A phenylalanine on a loop between helices stands out at this site on a bacterial acyl carrier protein, the target of a nanobody binder. All structures and binding changes described here are computed predictions, not experimental observations.

Target sequence: MSDVWERLKTVMMEEFLEPDDLMIVTETTKLAEISNWDSMAAVNLQILIHETFCVELPLDLLRDEATFSDLIGFISFPETIADAMRKVNIRN

Starting nanobody: QVQLQESGGGLVQAGGSLRLSCAASGNVSSIMRFGWYRQAPGKEREFVAGIVGGRTFYADSVKGRFTISRDNAKNTVYLQMNSLKPEDTAVYYCAARLGYDNDAYWGQGTQVTVSS

Predicted structure:
């Protein structure tokens, strides 16, 4: 019944995505493939995720190459966020 | 409320296999997400594998060796562990989350020991 991906799609359809994106967005879609994706879209998506799922997803993980499958994982198992951030911080 | 009971742990030689089970009881129809976690002595508890909506997620250290699955009819989630390494030695915990909340119900843990 309650599916993280379906919930994320629903709130994005209402608050975030253009009609053309709704027809083609899948779990493997990269964020950069969304219409008008930019740094403000990343902030807006971060806010939407926090309001919907109570998950603070750092903007460093909302990169062009991230897929919705990646986001589902972070939303579903938020403790993985710290692991992913350690890899980002090590490279910097 | 939800109660979780892990089983299937034990002692196994490196290269071997074990299958862990996590049986859920109580308000099981509300469980949206299951996860397996592990904690080795002196280390933080770490994510191993998770399942949500038929989707599976794995820590890099176990990808390709471990498989999580769910049997909704039995309200049970499994962790098939293959090609076990001494580094996999830990207490393995099952967790369940209801809905979109991040509060989790935890099992008591089951010990997995992999000898070299």
């Amino acid at each position: 019944m309650s599916d993280v991906w379906e919930r994320l799609k629903t709130v994005m359809m209402e608050e975030f995505l253009e009609p053309d994106d709704l027809m083609i967005v899948t779990e493997t879609t990269k964020l950069a493939e969304i219409s008008n994706w930019d740094s403000m879209a990343a902030v807006n998506l971060q806010i939407l995720i926090h309001e919907t799922f109570c998950v603070e997803l750092p903007l460093d993980l909302l990169r062009d190459e991230a897929t919705f499958s990646d986001l589902i994982g972070f939303i579903s198992f938020p403790e993985t966020i710290a692991d992913a951030m350690r890899k980002v911080n090590i490279r910097n | 409320q939800v109660q979780l009971q892990e089983s299937g742990g034990g002692l196994v030689q490196a290269g071997g296999s074990l299958r862990l089970s996590c049986a859920a009881s109580g308000n099981v129809s509300s469980i949206m997400r299951f996860g397996w976690y592990r904690q080795a002595p002196g280390k933080e508890r770490e994510f191993v594998a998770g399942i949500v909506g038929g989707r599976t997620f794995y820590a890099d250290s176990v990808k390709g060796r471990f498989t999580i699955s769910r049997d909704n009819a039995k309200n049970t989630v499994y962790l098939q562990m293959n090609s076990l390494k001494p580094e996999d030695t830990a207490v393995y915990y099952c967790a369940a989350r209801l809905g979109y909340d991040n509060d989790a119900y935890w099992g008591q843990g089951t010990q997995v020991t992999v000898s070299s």

Numbering runs sequentially along each chain, with no antibody scheme. Every edit is in the nanobody, and each candidate is compared with the working design, the best so far.

## Candidate 1

Q: What does Arg55Met + Phe57Gln + Tyr100Glu do to the starting design?

A: Predicted binding is much weaker, and the model cannot place the nanobody reliably. In CDR2, Arg55 had formed salt bridges with the target's Asp3 and Glu27, while Phe57 lay against target Ile72, Gly73 and Phe77. In CDR3, Tyr100 met target Arg7 and Phe53. A positive charge and both rings go together, so no single edit can be blamed.

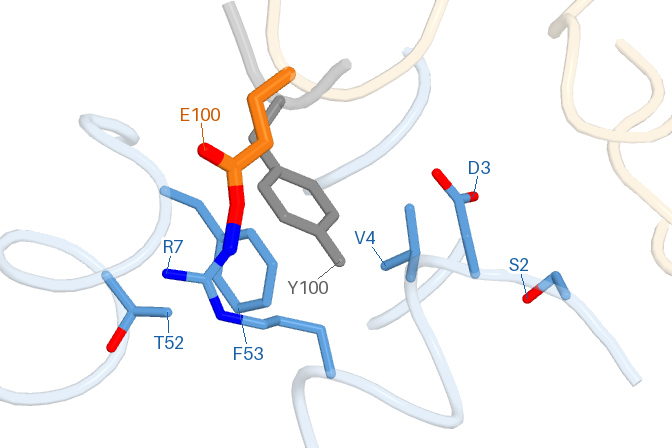
Tyr100Glu near target Asp3, Arg7 and Phe53, with the old side chain gray, the new one orange and target residues blue. Dashes in these pictures mark polar contacts in a single prediction; only those that persist from model to model count as bonds in the text.

## Candidate 2

Q: How does Arg33Phe + Gly50Leu + Phe57Leu fare?

A: It is predicted to bind far more weakly, with no dependable pose. Arg33 in CDR1 had hydrogen-bonded to the target backbone at Ile75 and Ser76, which a phenylalanine side chain cannot do. The CDR2 edits add bulk and remove a ring beside target Phe77, and either could also contribute.

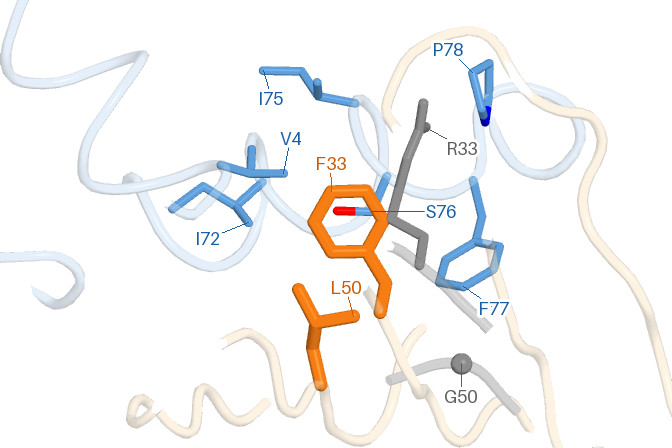
Arg33Phe + Gly50Leu near target Ile75, Ser76 and Phe77.

## Candidate 3

Q: What follows from Arg55Ile + Phe57Ile + Tyr100Asp?

A: Predicted binding weakens sharply, and the pose is uncertain. Isoleucine is hydrophobic, but offers neither Arg55's charge nor Phe57's flat face. Aspartate could in principle pair with target Arg7, yet target Asp3 is also nearby. These effects cannot be separated.

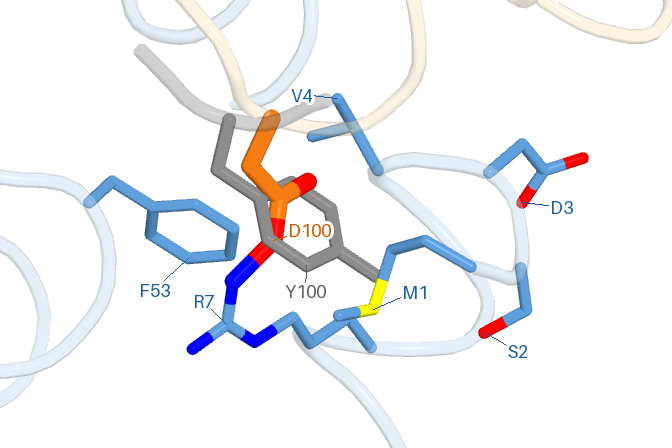
Tyr100Asp near target Asp3, Arg7 and Phe53.

## Candidate 4

Q: What happens with Gly53Arg in CDR2?

A: The model predicts much weaker binding and finds no reliable pose. Gly53 had only grazed target Asp3. Arginine looks like a natural partner for that acid, but the nanobody's Arg55 already engages it, so the two arginines may crowd or repel each other.

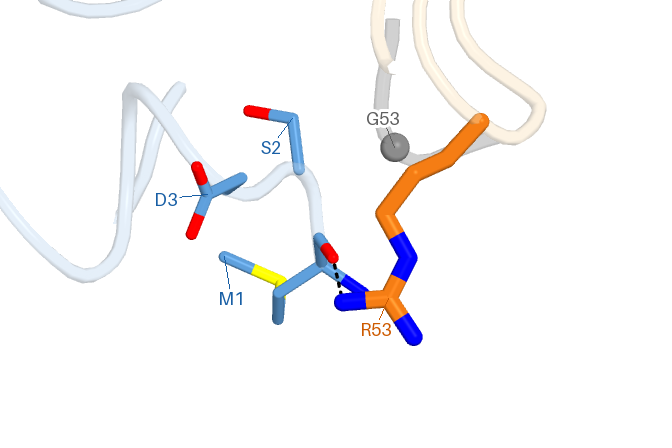
Gly53Arg near target Met1, Ser2 and Asp3.

## Candidate 5

Q: What does Tyr100Gln do by itself?

A: Predicted binding is weaker, and the placement is doubtful. Glutamine keeps hydrogen-bonding capacity but lacks the ring that lay against target Arg7 and Phe53. Aromatic rings stack well with both kinds of side chain, which suggests that this ring is useful.

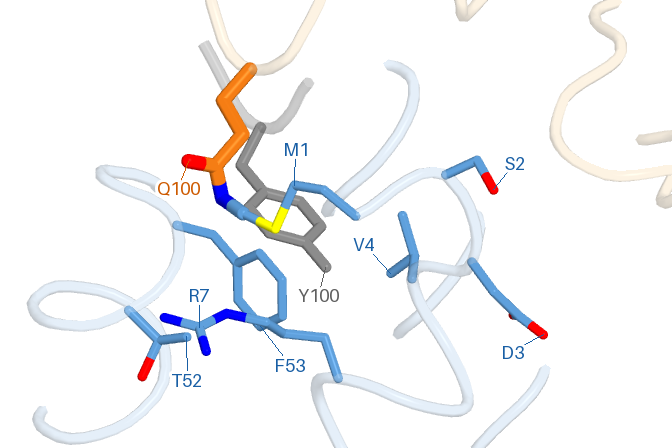
Tyr100Gln near target Val4, Arg7 and Phe53.

## Candidate 6

Q: What is the effect of Met32Ser in CDR1?

A: Predicted binding is stronger, and this becomes the working design. Met32 had touched target Ser2, whereas serine makes no consistent contact here. The contacts do not explain the gain, though a small polar residue may sit more easily beside the target's polar N-terminus.

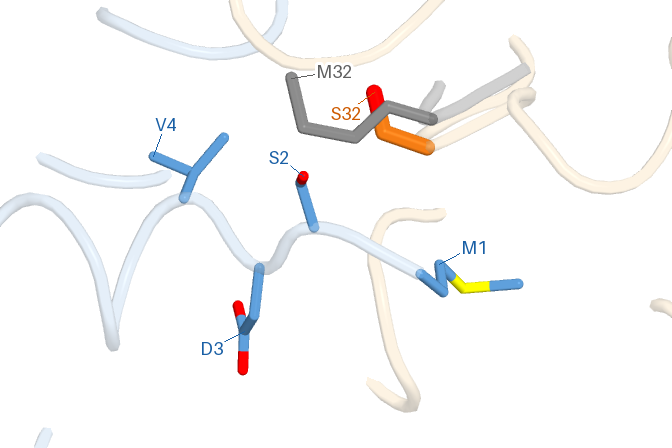
Met32Ser near target Met1, Ser2 and Asp3.

## Candidate 7

Q: With Ser32 in place, how does Gly53Arg + Arg55Phe + Phe57Tyr compare?

A: Stronger binding is predicted, and all three edits are carried forward. Where glycine had no lasting contact, Arg53 forms salt bridges with target Asp3, Glu6 and Glu27 and rests against Trp5. Position 55 gives up its salt bridge to target Glu27 and its contacts with Trp5 and Ile72, and its new ring lies along Glu27, Thr28 and Ser69.

Tyr57 leaves target Ile72 but keeps Gly73 and Phe77, adding a hydrogen bond to the Ser69 backbone. The nanobody's Val52 shifts from target Ser76 to Ile72, and its Tyr100 gains target Val4.

Gly53Arg alone did badly in candidate 4, so it may need Arg55 to vacate the acidic patch. That is an inference, since positions 32 and 57 also differ.

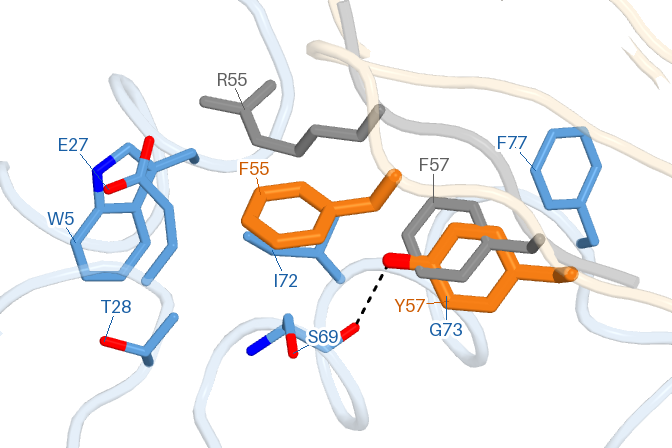
Arg55Phe + Phe57Tyr near target Glu27, Thr28, Ser69, Gly73 and Phe77.

## Candidate 8

Q: What does Arg53Phe do to this working design?

A: It makes predicted binding much weaker. The salt bridges and the contact with target Trp5 vanish, leaving a ring that just brushes Asp3. The nanobody's Phe55 moves from target Thr28 and Ser69 to Trp5 and Ile72. Hydrophobic bulk seems a poor substitute for positive charge among these acids.

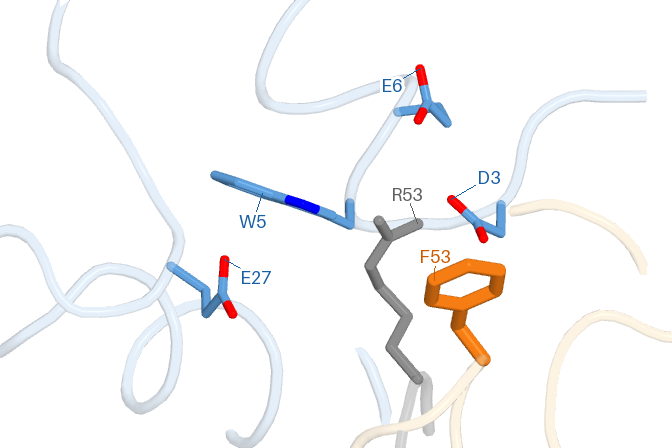
Arg53Phe near target Asp3, Trp5, Glu6 and Glu27.

## Candidate 9

Q: What comes of Gly50Phe in CDR2?

A: Predicted binding is far weaker, with no trustworthy pose. Gly50 makes only glancing contact with target Phe77. A new ring might seem able to stack there, but it may instead take space that Phe77 needs.

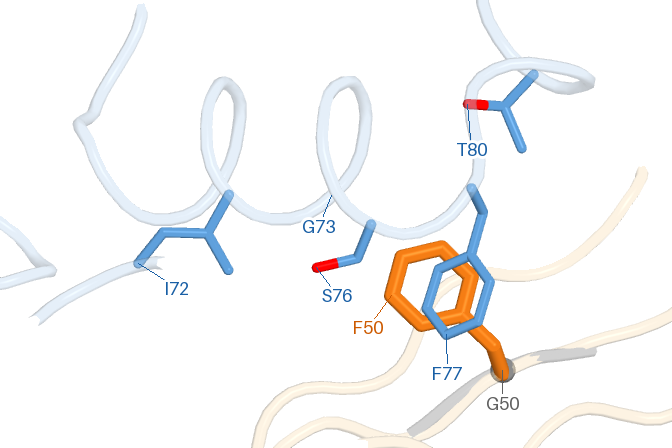
Gly50Phe laid onto the earlier design's pose, near target Gly73, Ser76 and Phe77.

## Candidate 10

Q: And Gly50Ser?

A: Much weaker binding is predicted here too, and the pose is unresolved. Even a small side chain appears unwelcome beside target Phe77. Either space is very tight or the nanobody needs glycine's backbone freedom.

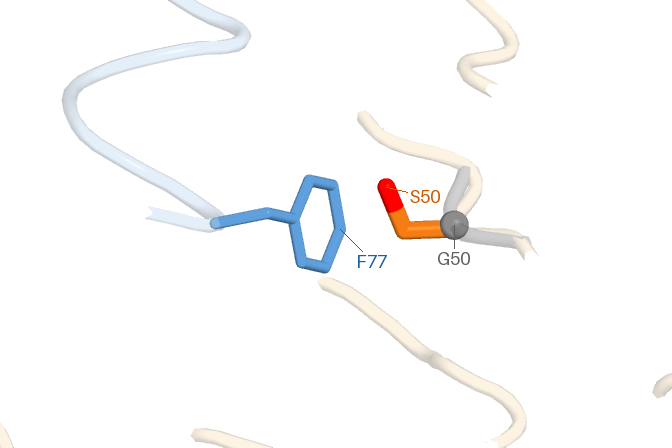
Gly50Ser laid onto the earlier design's pose, near target Phe77.

## Candidate 11

Q: How does Arg53Ser fare?

A: Predicted binding is weaker, though less severely than with phenylalanine. Serine holds no regular contact with the target's acids or Trp5, and the nanobody's Phe55 again leaves target Thr28 and Ser69 for Trp5. Both replacements point to arginine's charge and reach as valuable, while serine may cost less because it puts no greasy bulk among the acids.

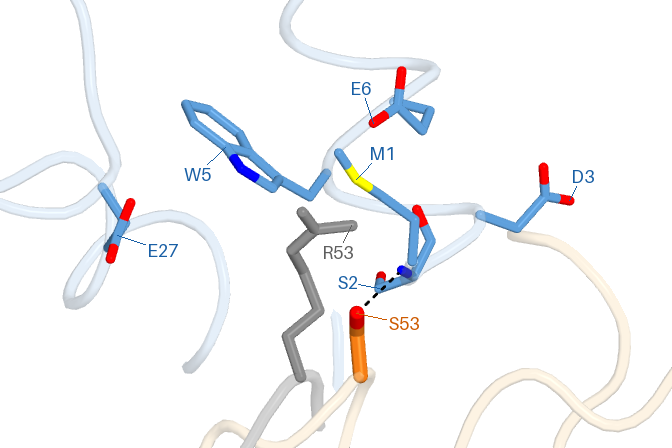
Arg53Ser near target Asp3, Trp5, Glu6 and Glu27.

## Candidate 12

Q: What does Gly50Leu do on its own?

A: The prediction is for far weaker binding, without a settled pose. A hydrophobic side chain should suit target Phe77 chemically, so shape is the likelier problem. This edit may have contributed to the loss in candidate 2, although the background differs.

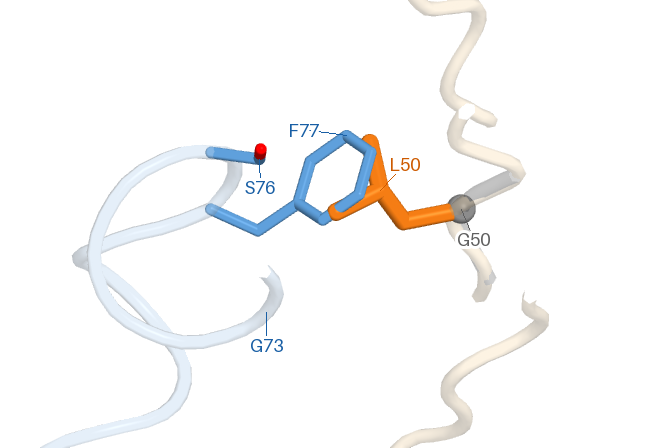
Gly50Leu laid onto the earlier design's pose, near target Gly73, Ser76 and Phe77.

## Candidate 13

Q: What is the result of Gly35Ser in CDR1?

A: Predicted binding is about the same, and the edit is not kept. Glycine only skimmed target Phe77, and serine meets it more fully. There seems to be room here, but a polar side chain against a nonpolar ring brings no evident benefit.

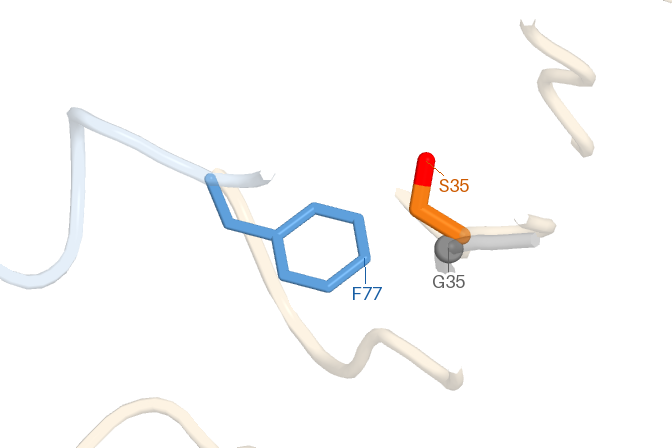
Gly35Ser near target Phe77.

## Candidate 14

Q: What happens with Gly50Arg?

A: Predicted binding becomes much weaker, and no convincing pose emerges. Aromatic, small polar, aliphatic and charged replacements have all done badly beside target Phe77. The common factor appears to be the loss of glycine itself.

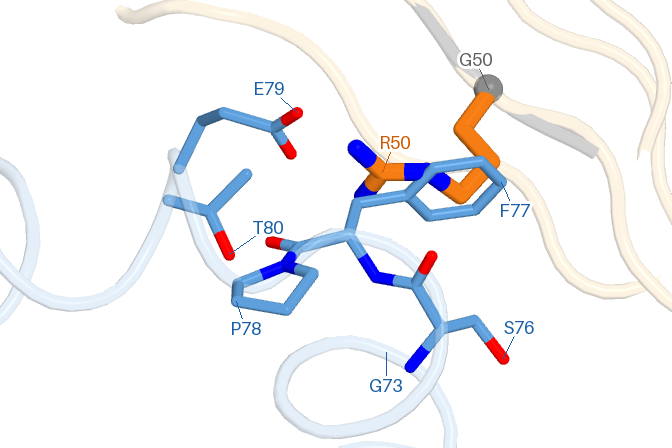
Gly50Arg laid onto the earlier design's pose, near target Ser76, Phe77 and Glu79.

## Candidate 15

Q: How does Phe34Tyr + Ile51Met + Tyr57Gly compare?

A: It is predicted to bind much more weakly, and its placement is unreliable. Phe34 in CDR1 and Ile51 in CDR2 had scarcely reached target Phe77. Glycine at 57 removes the ring that met target Gly73 and Phe77, along with the hydroxyl suited to bonding with Ser69. That is a plausible cause, but the other edits could disturb the nanobody's own packing.

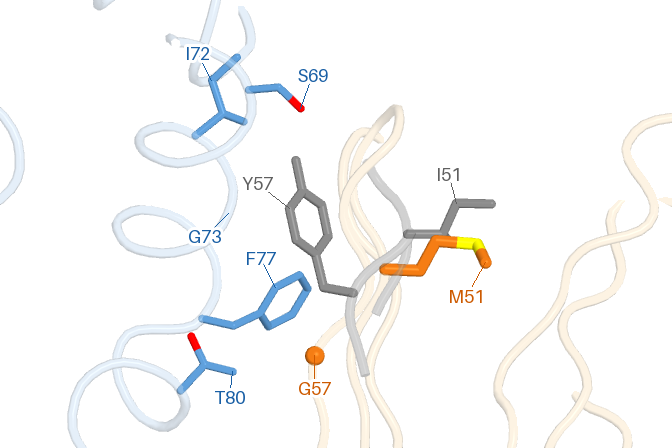
Tyr57Gly + Ile51Met near target Ser69, Gly73 and Phe77.

## Candidate 16

Q: What does Arg97Phe in CDR3 do?

A: Predicted binding is stronger, and the edit joins the working design. The salt bridge to target Glu79 is lost, and the new ring only lightly touches Phe77. Elsewhere, the nanobody's framework Asp60 gains a backbone hydrogen bond with target Asp83. The local contacts do not explain the gain, though exposed salt bridges often contribute little.

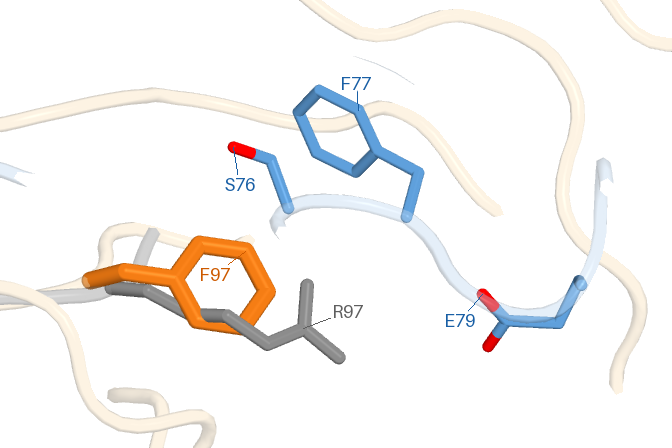
Arg97Phe near target Ser76, Phe77 and Glu79.

## The resulting design

Candidate 16 is the best overall, carrying Met32Ser + Gly53Arg + Arg55Phe + Phe57Tyr + Arg97Phe. Its predicted binding is much stronger than that of the starting nanobody, and its interface is modelled with confidence.

Final nanobody: QVQLQESGGGLVQAGGSLRLSCAASGNVSSISRFGWYRQAPGKEREFVAGIVRGFTYYADSVKGRFTISRDNAKNTVYLQMNSLKPEDTAVYYCAAFLGYDNDAYWGQGTQVTVSS

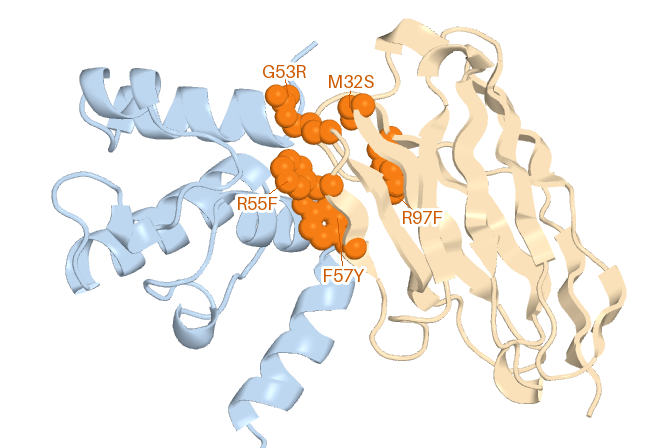
The whole final complex, with the target pale blue, the binder pale orange and side chains that differ from the start as orange spheres.

## What this target wants

Around target Phe77, the predictions favor glycine at nanobody position 50, with Arg33, framework Phe47 and Tyr57 in contact with the ring. Arg33 and Tyr57 also hydrogen-bond to the target backbone, at Ser76 and Ser69 respectively, though neither was tested alone.

For the target's acidic Asp3, Glu6 and Glu27, the predictions favor arginine at 53, accompanied by phenylalanine at 55. They also favor tyrosine at 100 against target Arg7 and Phe53, serine over methionine at 32, where it ends up touching target Asp3, and phenylalanine over arginine at 97. The nanobody's Val52 covers target Ile72 and its Asp60 pairs with target Lys87, but neither was varied.

The predictions argue against adding a side chain at 50, placing arginines at both 53 and 55, removing the charge at 53 once Phe55 is present, and giving up the ring at 100 or, less certainly, at 57.